# Substitutions in a minibinder against a bacterial DUF47 domain-containing protein

The starting design is a 74-residue, arginine-rich minibinder that rests mainly on two of its helices against a largely acidic, helical face of its target, a bacterial DUF47 domain-containing protein. All structures and outcomes described here are computed, and none comes from an experiment.

Target sequence: MFRLIPREEKFFEFFEKAANNILEGARILVQMTEEGGANLQERWKRLEELEHVGDKITHQIIRELNRTFITPIDREDIHSLAVALDDVMDLIEASAARMSMYKIKQPTEEAGKLAHVILKSAEEIVKAVSSPERLDDVMEHCIEINRLENMADEISREAIADLFDKGHDPIDVIKWKEIYETMETTTDRCEDAANIVESLVLKST

Starting design: RRRRRRPSKRARRRAHLRELARRWLANGASPDSIEFRAIIARLRSKPGRRILRALARRGDIPRAHARFLLRSAQ

This is the structural model for those sequences.
Amino acid sequence: MFRLIPREEKFFEFFEKAANNILEGARILVQMTEEGGANLQERWKRLEELEHVGDKITHQIIRELNRTFITPIDREDIHSLAVALDDVMDLIEASAARMSMYKIKQPTEEAGKLAHVILKSAEEIVKAVSSPERLDDVMEHCIEINRLENMADEISREAIADLFDKGHDPIDVIKWKEIYETMETTTDRCEDAANIVESLVLKST
Amino acid sequence: RRRRRRPSKRARRRAHLRELARRWLANGASPDSIEFRAIIARLRSKPGRRILRALARRGDIPRAHARFLLRSAQ
């Protein structure tokens, strides 16, 4: 049995590749929050490679969009999703870059929690873009991503508040506040991607 | 290196919730709809409820429908 690949199916194939790239990046970020220390630069270099892969996928999507005069799905949503997925991968890499540049030896428990929320969000994005025709399933994945973002917002706010308790070195406060904010922003961008996927699917029914 | 200015997190959430509400109303405001479930999920948080109330004050959704949605999210 062979299958035909219509134009909209091609875009979702690209989105799936971008989402799986994000998922791999999220796994490495979790590893960095578990390890710290000497492996940070090696892990960060791998994430730089994945960010480059994601950038190439984004350019492929935009090039295909520019070659297509009439699309069966909303062109603005295709472009917005490509940008949102690119931003997610960029922010995962940015989180790792900060950990490596600041030479984090002892990752905090909160950083581990935030990295796991990013990982769970990435898993849900992959599921949402892999079976876009399953409307109820896509909706459940997008709802879960929204819940995960709310969780990350709460974790990051509490973690940042704790940094201003007595006994914290001001340099450590700056480092960790920046890392926590970048990780929370990553989950925020995951939610943006989920909202766009939801819109695409709803418009096609 | 140039990046487009992105609307704030609040503005993005507001725009999405407004679109969900618009579709929900256009499809008969059914509590069995996918749009309804997506709206209710967002109203379980304080930021989501705050956004819906703002949409109602601006006239983007009728006040009666906003109250119904808020009660349904309890």

On the binder's first helix, Lys9, Arg12 and Arg13 form salt bridges with a cluster of target carboxylates, while His16 and Arg23 meet the target farther along, from Asn195 to Leu202. The second helix places Ile34 and Ala41 against the target's Met139 and Ile143, and its Arg37 and Arg42 pair with the target's Asp136 and Glu198. The binder's N-terminal loop reaches target Asp87.

## Leucine 20 to serine, arginine 23 to methionine and alanine 38 to methionine

On the binder's first helix, Leu20 grazes the target's Glu198 and Leu202, while Arg23 lies against Leu202 and hydrogen-bonds to its backbone. Ala38, on the second helix, only brushes target Met139 and Glu198.

The variant scores below the starting design and is not kept. It has no reliable modelled placement on the target, and the loss cannot be assigned to any one substitution.

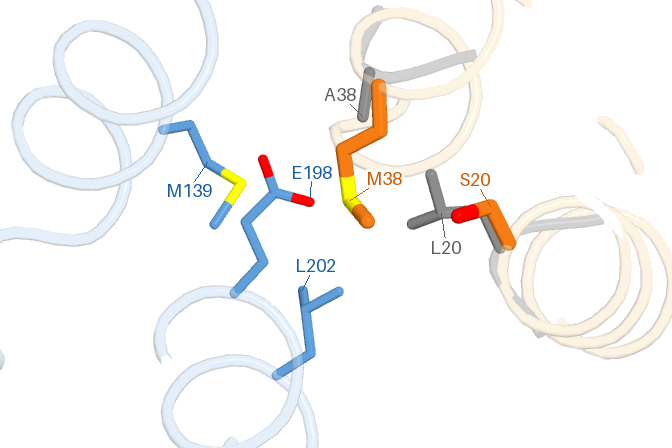
Alanine 38 to methionine and leucine 20 to serine near target Met139, Glu198 and Leu202, with old side chains in gray, new ones in orange and target residues in blue. Throughout, dashed lines are the polar contacts of just the one model drawn; a bond that most other predictions lack is treated as absent in the text.

## Arginine 3 to lysine

Arg3, in the binder's N-terminal loop, forms a salt bridge with target Asp87.

The substitution is predicted to be neutral, and the starting design is retained. Lys3 makes no lasting contact, but the neighboring Arg4 takes over the bridge to Asp87, suggesting that arginines in this loop can stand in for one another.

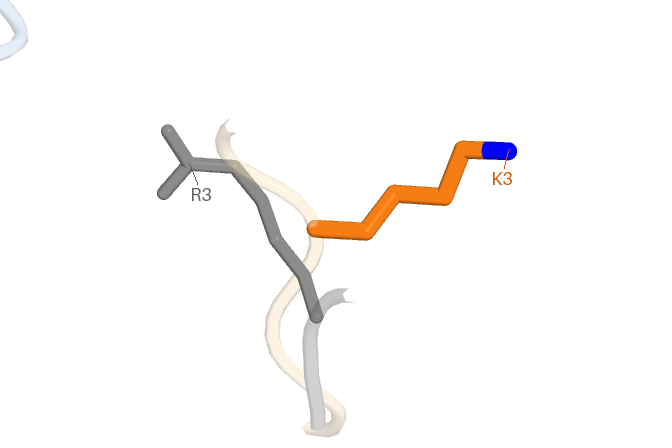
Arginine 3 to lysine, with the old binder superimposed on the new pose and no target residue near enough to draw.

## Arginine 4 to lysine and arginine 6 to tyrosine

In the same loop of the starting design, Arg4 has no consistent partner. Arg6 pairs with target Asp87 and lies against the like-charged target Arg189.

Predicted affinity is essentially unchanged, so neither substitution is carried forward. Lys4 remains unengaged, while Tyr6 rests on Arg189 and hydrogen-bonds to target Asp192. The lost salt bridge may be offset by the new bond and the relief of charge repulsion.

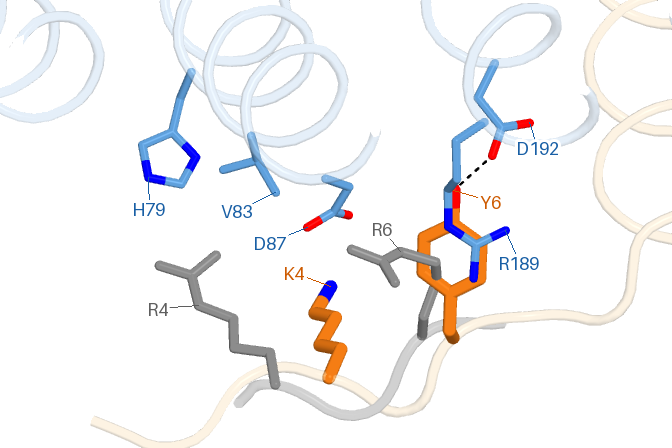
Arginine 6 to tyrosine and arginine 4 to lysine, with target His79, Val83, Asp87, Arg189 and Asp192.

## Arginine 13 to glutamate

From the binder's first helix, Arg13 bridges the target's Glu149 and Glu191 and hydrogen-bonds to its Asn150.

The predicted effect is negative, and Arg13 stays. The model gives no dependable binding pose, plausibly because a carboxylate is repelled by the glutamates that attracted the arginine.

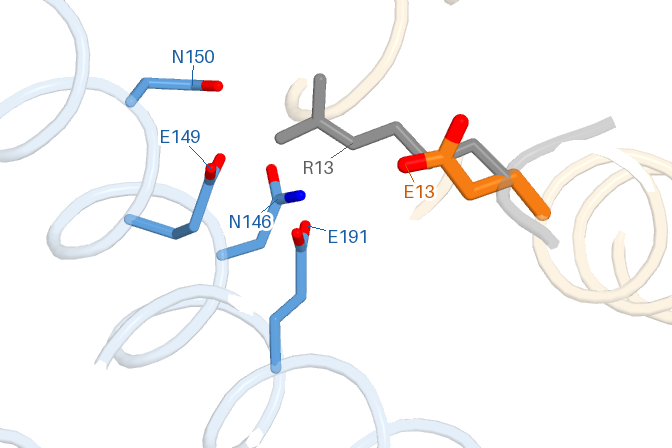
Arginine 13 to glutamate, with target Asn146, Glu149, Asn150 and Glu191.

## Arginine 12 to glutamine

The adjacent binder residue, Arg12, forms salt bridges with target Asp188 and Asp192 and packs against the latter, although target Arg189 is close by.

This variant underperforms the starting design in silico and is set aside. Its position on the target is uncertain. Glutamine can hydrogen-bond but carries no charge, so the result suggests that attraction to the aspartates outweighs repulsion from Arg189.

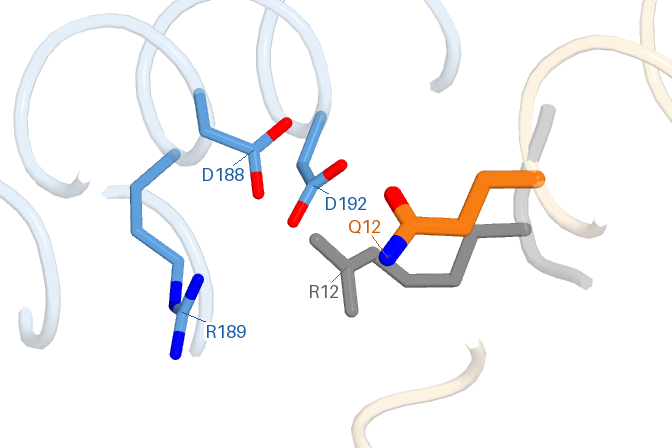
Arginine 12 to glutamine, with target Asp188, Arg189 and Asp192.

## Isoleucine 34 to arginine

Ile34, on the binder's second helix, makes a nonpolar contact with target Met139.

Predicted affinity rises, and this variant becomes the best design so far. Arg34 keeps the Met139 contact, extends to target Leu135 and forms a salt bridge with target Asp136. Arginine probably suits this spot because its aliphatic stem can cover nonpolar surface while its charged tip reaches the acid alongside. Elsewhere, binder Arg1 gains a bridge to target Asp86.

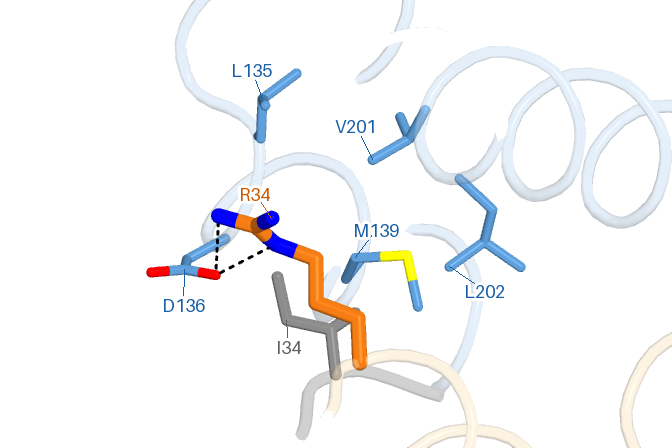
Isoleucine 34 to arginine, with target Leu135, Asp136, Met139, Val201 and Leu202.

## Arginine 1 to tyrosine, arginine 6 to histidine and arginine 34 to threonine

In the binder's loop, Arg1 pairs with target Asp86, and Arg6 pairs with target Asp87 near Arg189. Arg34 contacts the target's Leu135, Asp136 and Met139.

The combination is predicted to be strongly deleterious and is dropped. No convincing complex emerges. Removing several arginines likely weakens attraction to the acidic target, and threonine is probably too short to span Arg34's site, but these contributions cannot be separated.

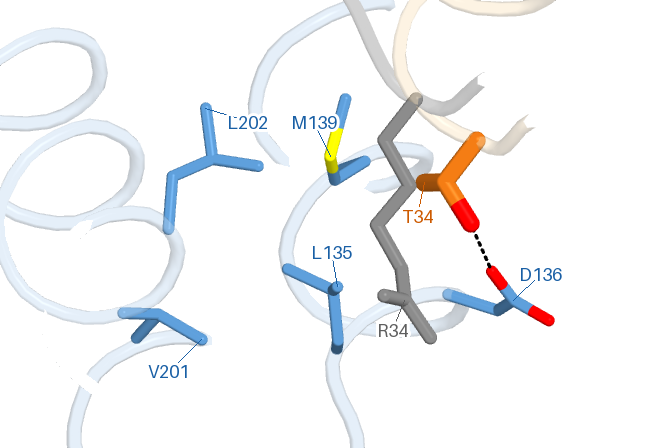
Arginine 34 to threonine, with target Leu135, Asp136, Met139, Val201 and Leu202.

## Arginine 23 to valine

Binder Arg23 lies against target Leu202 and donates a hydrogen bond to its backbone.

The variant scores below the best design so far, which keeps its place. Val23 loses the hydrogen bond and scarcely reaches Leu202, although binder His16 gains a bond to target Asn195. The short, branched side chain may cover too little of the leucine, and valine is also a poor helix former.

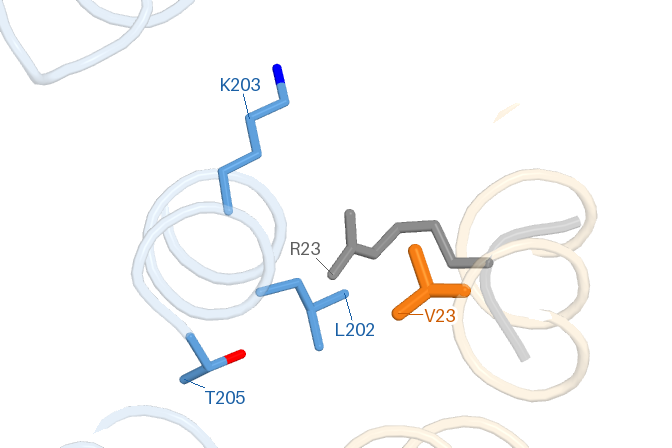
Arginine 23 to valine, with target Leu202, Lys203 and Thr205.

## Arginine 13 to lysine and proline 47 to arginine

Binder Arg13 engages the target's Glu149, Glu191 and Asn150, whereas Pro47, on the third helix, has no persistent target contact.

The pair outperforms the best design so far in silico, and both substitutions are carried forward. Lys13 keeps the salt bridges but loses the hydrogen bond to Asn150. Arg47 supplies that bond, forms salt bridges with target Glu149 and Asp153, and packs against Asp153, despite the nearby target Arg157. Bringing the third helix onto the acidic cluster is a plausible source of the gain, though neither substitution is tested alone.

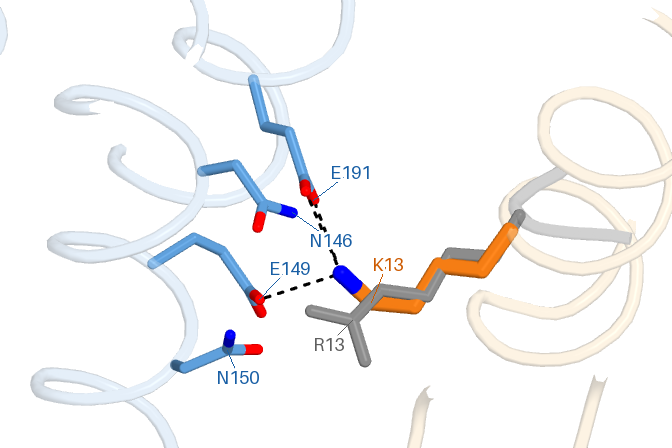
Arginine 13 to lysine, with target Asn146, Glu149, Asn150 and Glu191.

## Histidine 16 to serine

His16, on the binder's first helix, rests on target Asn195 and hydrogen-bonds to target Glu198.

Predicted affinity falls sharply, so the histidine is retained. The variant cannot be placed on the target with confidence. Serine is polar too, but probably lacks the reach and flat surface that let the imidazole ring bond and pack at once.

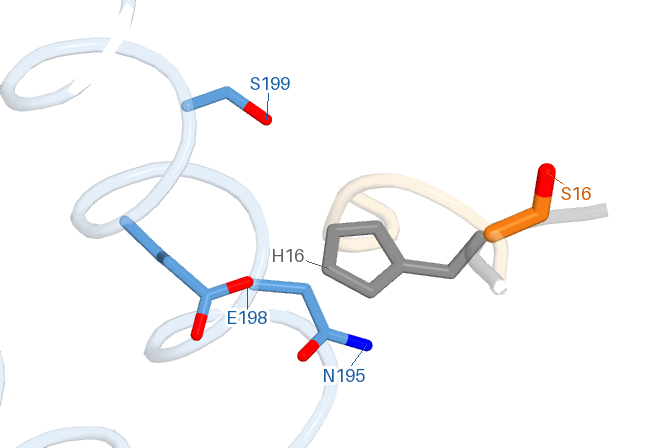
Histidine 16 to serine, with the variant superimposed on the earlier design's pose beside target Asn195, Glu198 and Ser199.

## Leucine 20 to phenylalanine

One helical turn along the binder, Leu20 makes only glancing contact with the target's Glu198 and Leu202.

The predicted effect is strongly negative, and Leu20 stays. Phe20 packs against both residues, and binder His16 gains a hydrogen bond to target Asn195, so the contacts do not explain the loss. The bulky ring might strain the binder's own packing.

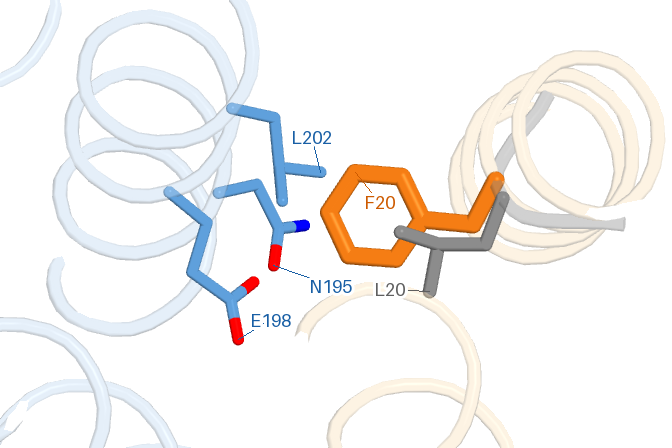
Leucine 20 to phenylalanine, with target Asn195, Glu198 and Leu202.

## Glutamate 35 to proline

Glu35, on the binder's second helix, lies against target Leu202.

The variant scores about level with the best design so far and is not adopted. Pro35 still packs on Leu202, suggesting that the carboxylate is dispensable. Elsewhere in the binder, His16 gains a hydrogen bond to target Asn195, and Arg23 loses its bond to the Leu202 backbone.

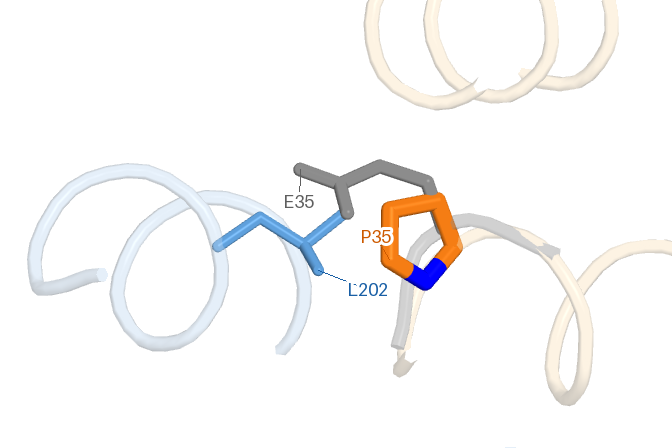
Glutamate 35 to proline, with target Leu202.

## Arginine 23 to histidine, glutamate 35 to alanine and alanine 38 to methionine

Binder Arg23 and Glu35 both rest on target Leu202, with Arg23 also bonding to its backbone. Binder Ala38 makes only marginal contact with target Met139 and Glu198.

Predicted affinity rises markedly, and the variant becomes the best design so far with all three substitutions. His23 and Ala35 keep the Leu202 packing, without the backbone bond. Met38 now lies against the target's Met139, Glu198, Val201 and Leu202. In addition, binder His16 and Glu19 gain hydrogen bonds to target Asn195 and Ser199, respectively, and binder Arg37 packs on Met139.

A flexible methionine filling this largely nonpolar patch is an appealing explanation. However, Met38 is not tested alone and also appears in the lower-scoring variant with Ser20 and Met23, so any benefit seems to depend on its surroundings.

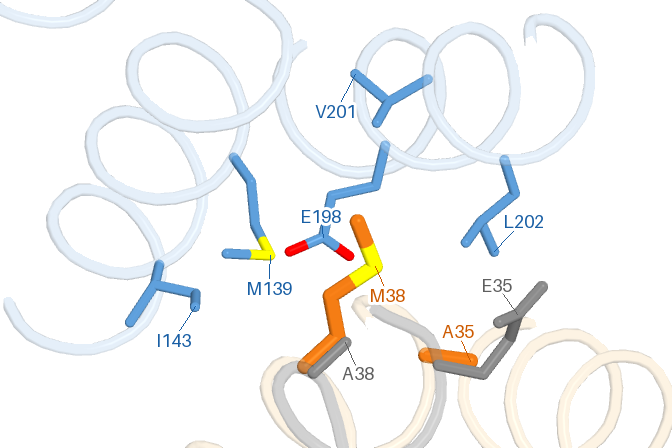
Alanine 38 to methionine and glutamate 35 to alanine, with target Met139, Ile143, Glu198, Val201 and Leu202.

## Alanine 35 to lysine and alanine 41 to methionine

These small residues on the binder's second helix touch nonpolar target side chains, Ala35 at Leu202 and Ala41 at Ile143.

The variant scores far below the best design so far and is discarded. Its binding pose is poorly defined. Methionine might crowd Ile143, or lysine's charge might sit badly beside Leu202, but the paired test cannot distinguish these possibilities.

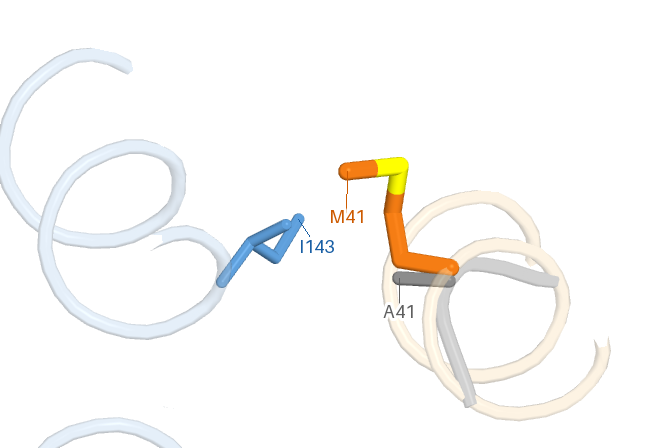
Alanine 41 to methionine, with the variant superimposed on the earlier design's pose beside target Ile143.

## Lysine 9 to arginine, histidine 16 to asparagine and alanine 41 to valine

Binder Lys9 bridges the target's Glu149, Asp153 and Glu184 and rests on its Asp188. His16 hydrogen-bonds to target Asn195 and Glu198 and packs on Asn195, and Ala41 touches target Ile143.

Together the substitutions are predicted to be highly deleterious, and none is kept. Arg9 trades the Asp153 bridge for one with Asp188, Asn16 still packs but loses the hydrogen bonds, and Val41 stays on Ile143. Binder Lys13 leaves Glu149 and gains bridges to target Asp188 and Asp192, while binder Met38 and Arg42 lose their packing on target Val201 and Asn146, respectively. This suggests a shift across the interface. Losing His16 may contribute, as the serine variant implies.

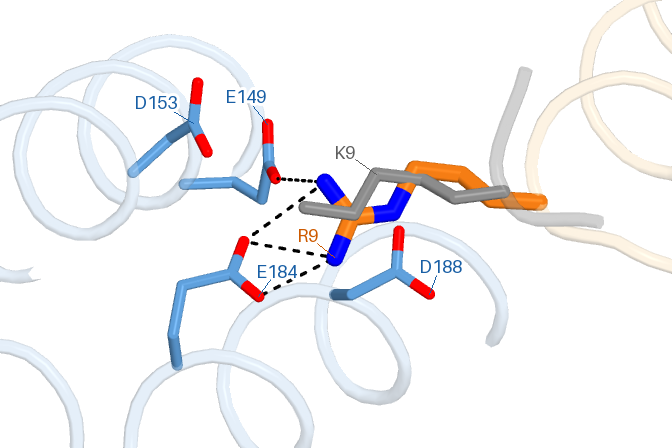
Lysine 9 to arginine, with target Glu149, Asp153, Glu184 and Asp188.

## Arginine 12 to glutamate, arginine 34 to lysine and arginine 47 to isoleucine

Each of these binder arginines pairs with target acids: Arg12 with Asp188 and Asp192, Arg34 with Asp136, and Arg47 with Glu149 and Asp153. Arg34 also covers target Leu135 and Met139, and Arg47 bonds to target Asn150.

The variant underperforms by a wide margin in silico, leaving the best design so far unchanged. Glu12 pairs with target Arg189 but sits near the like-charged Asp192. Lys34 packs on Met139 and target Val201 without the Asp136 bridge, and Ile47 makes no sustained contact. Lost charge pairing across all three helices is the likely cause, with each share unknown.

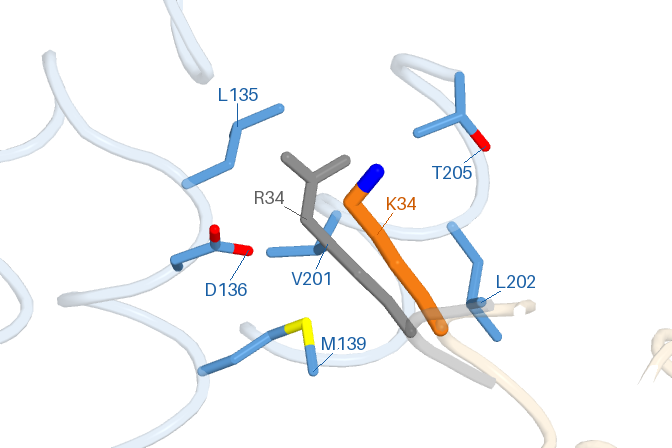
Arginine 34 to lysine, with target Leu135, Asp136, Met139, Val201, Leu202 and Thr205.

## The resulting design and what the target favors

The best design overall differs from the start by Lys13, His23, Arg34, Ala35, Met38 and Arg47. It scores far above the starting design, and its interface is modelled with confidence.

Final design: RRRRRRPSKRARKRAHLRELARHWLANGASPDSRAFRMIIARLRSKRGRRILRALARRGDIPRAHARFLLRSAQ

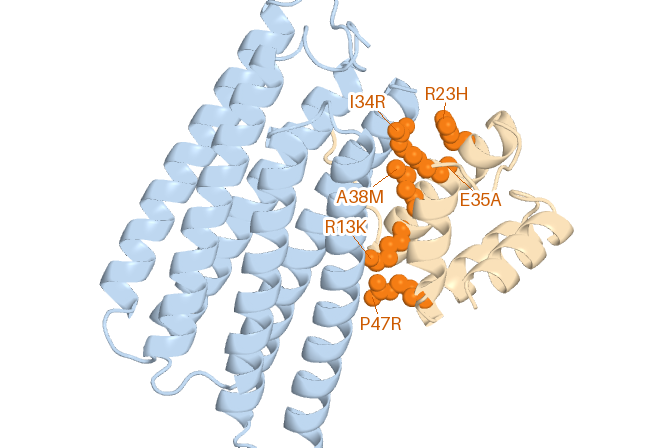
The whole final complex, with the target in pale blue, the binder in pale orange and side chains that differ from the start as orange spheres.

The predictions favor positive charge facing the target's acidic cluster of Glu149, Asp153, Glu184, Asp188, Glu191 and Asp192. The binder supplies it through Lys9, Arg12, Arg47 and either lysine or arginine at position 13, with Arg37 and Arg42 pairing with target Glu140 and Glu198 farther along. Histidine is favored at binder position 16, where it both packs on target Asn195 and hydrogen-bonds to Asn195 and Glu198.

Over the target's nonpolar Leu135, Met139, Ile143, Val201 and Leu202, the predictions favor a long arginine at binder position 34 that also reaches target Asp136. They also favor Met38 together with His23 and Ala35, although these are supported only as a set. The binder's N-terminal loop appears more tolerant of modest changes.

In the binder, the predictions argue against removing the charge at position 12, reversing it at 13, shortening the side chain to serine at 16 or valine at 23, and placing phenylalanine at 20. Residues larger than alanine at position 41 also warrant caution, though they are tested only in combinations.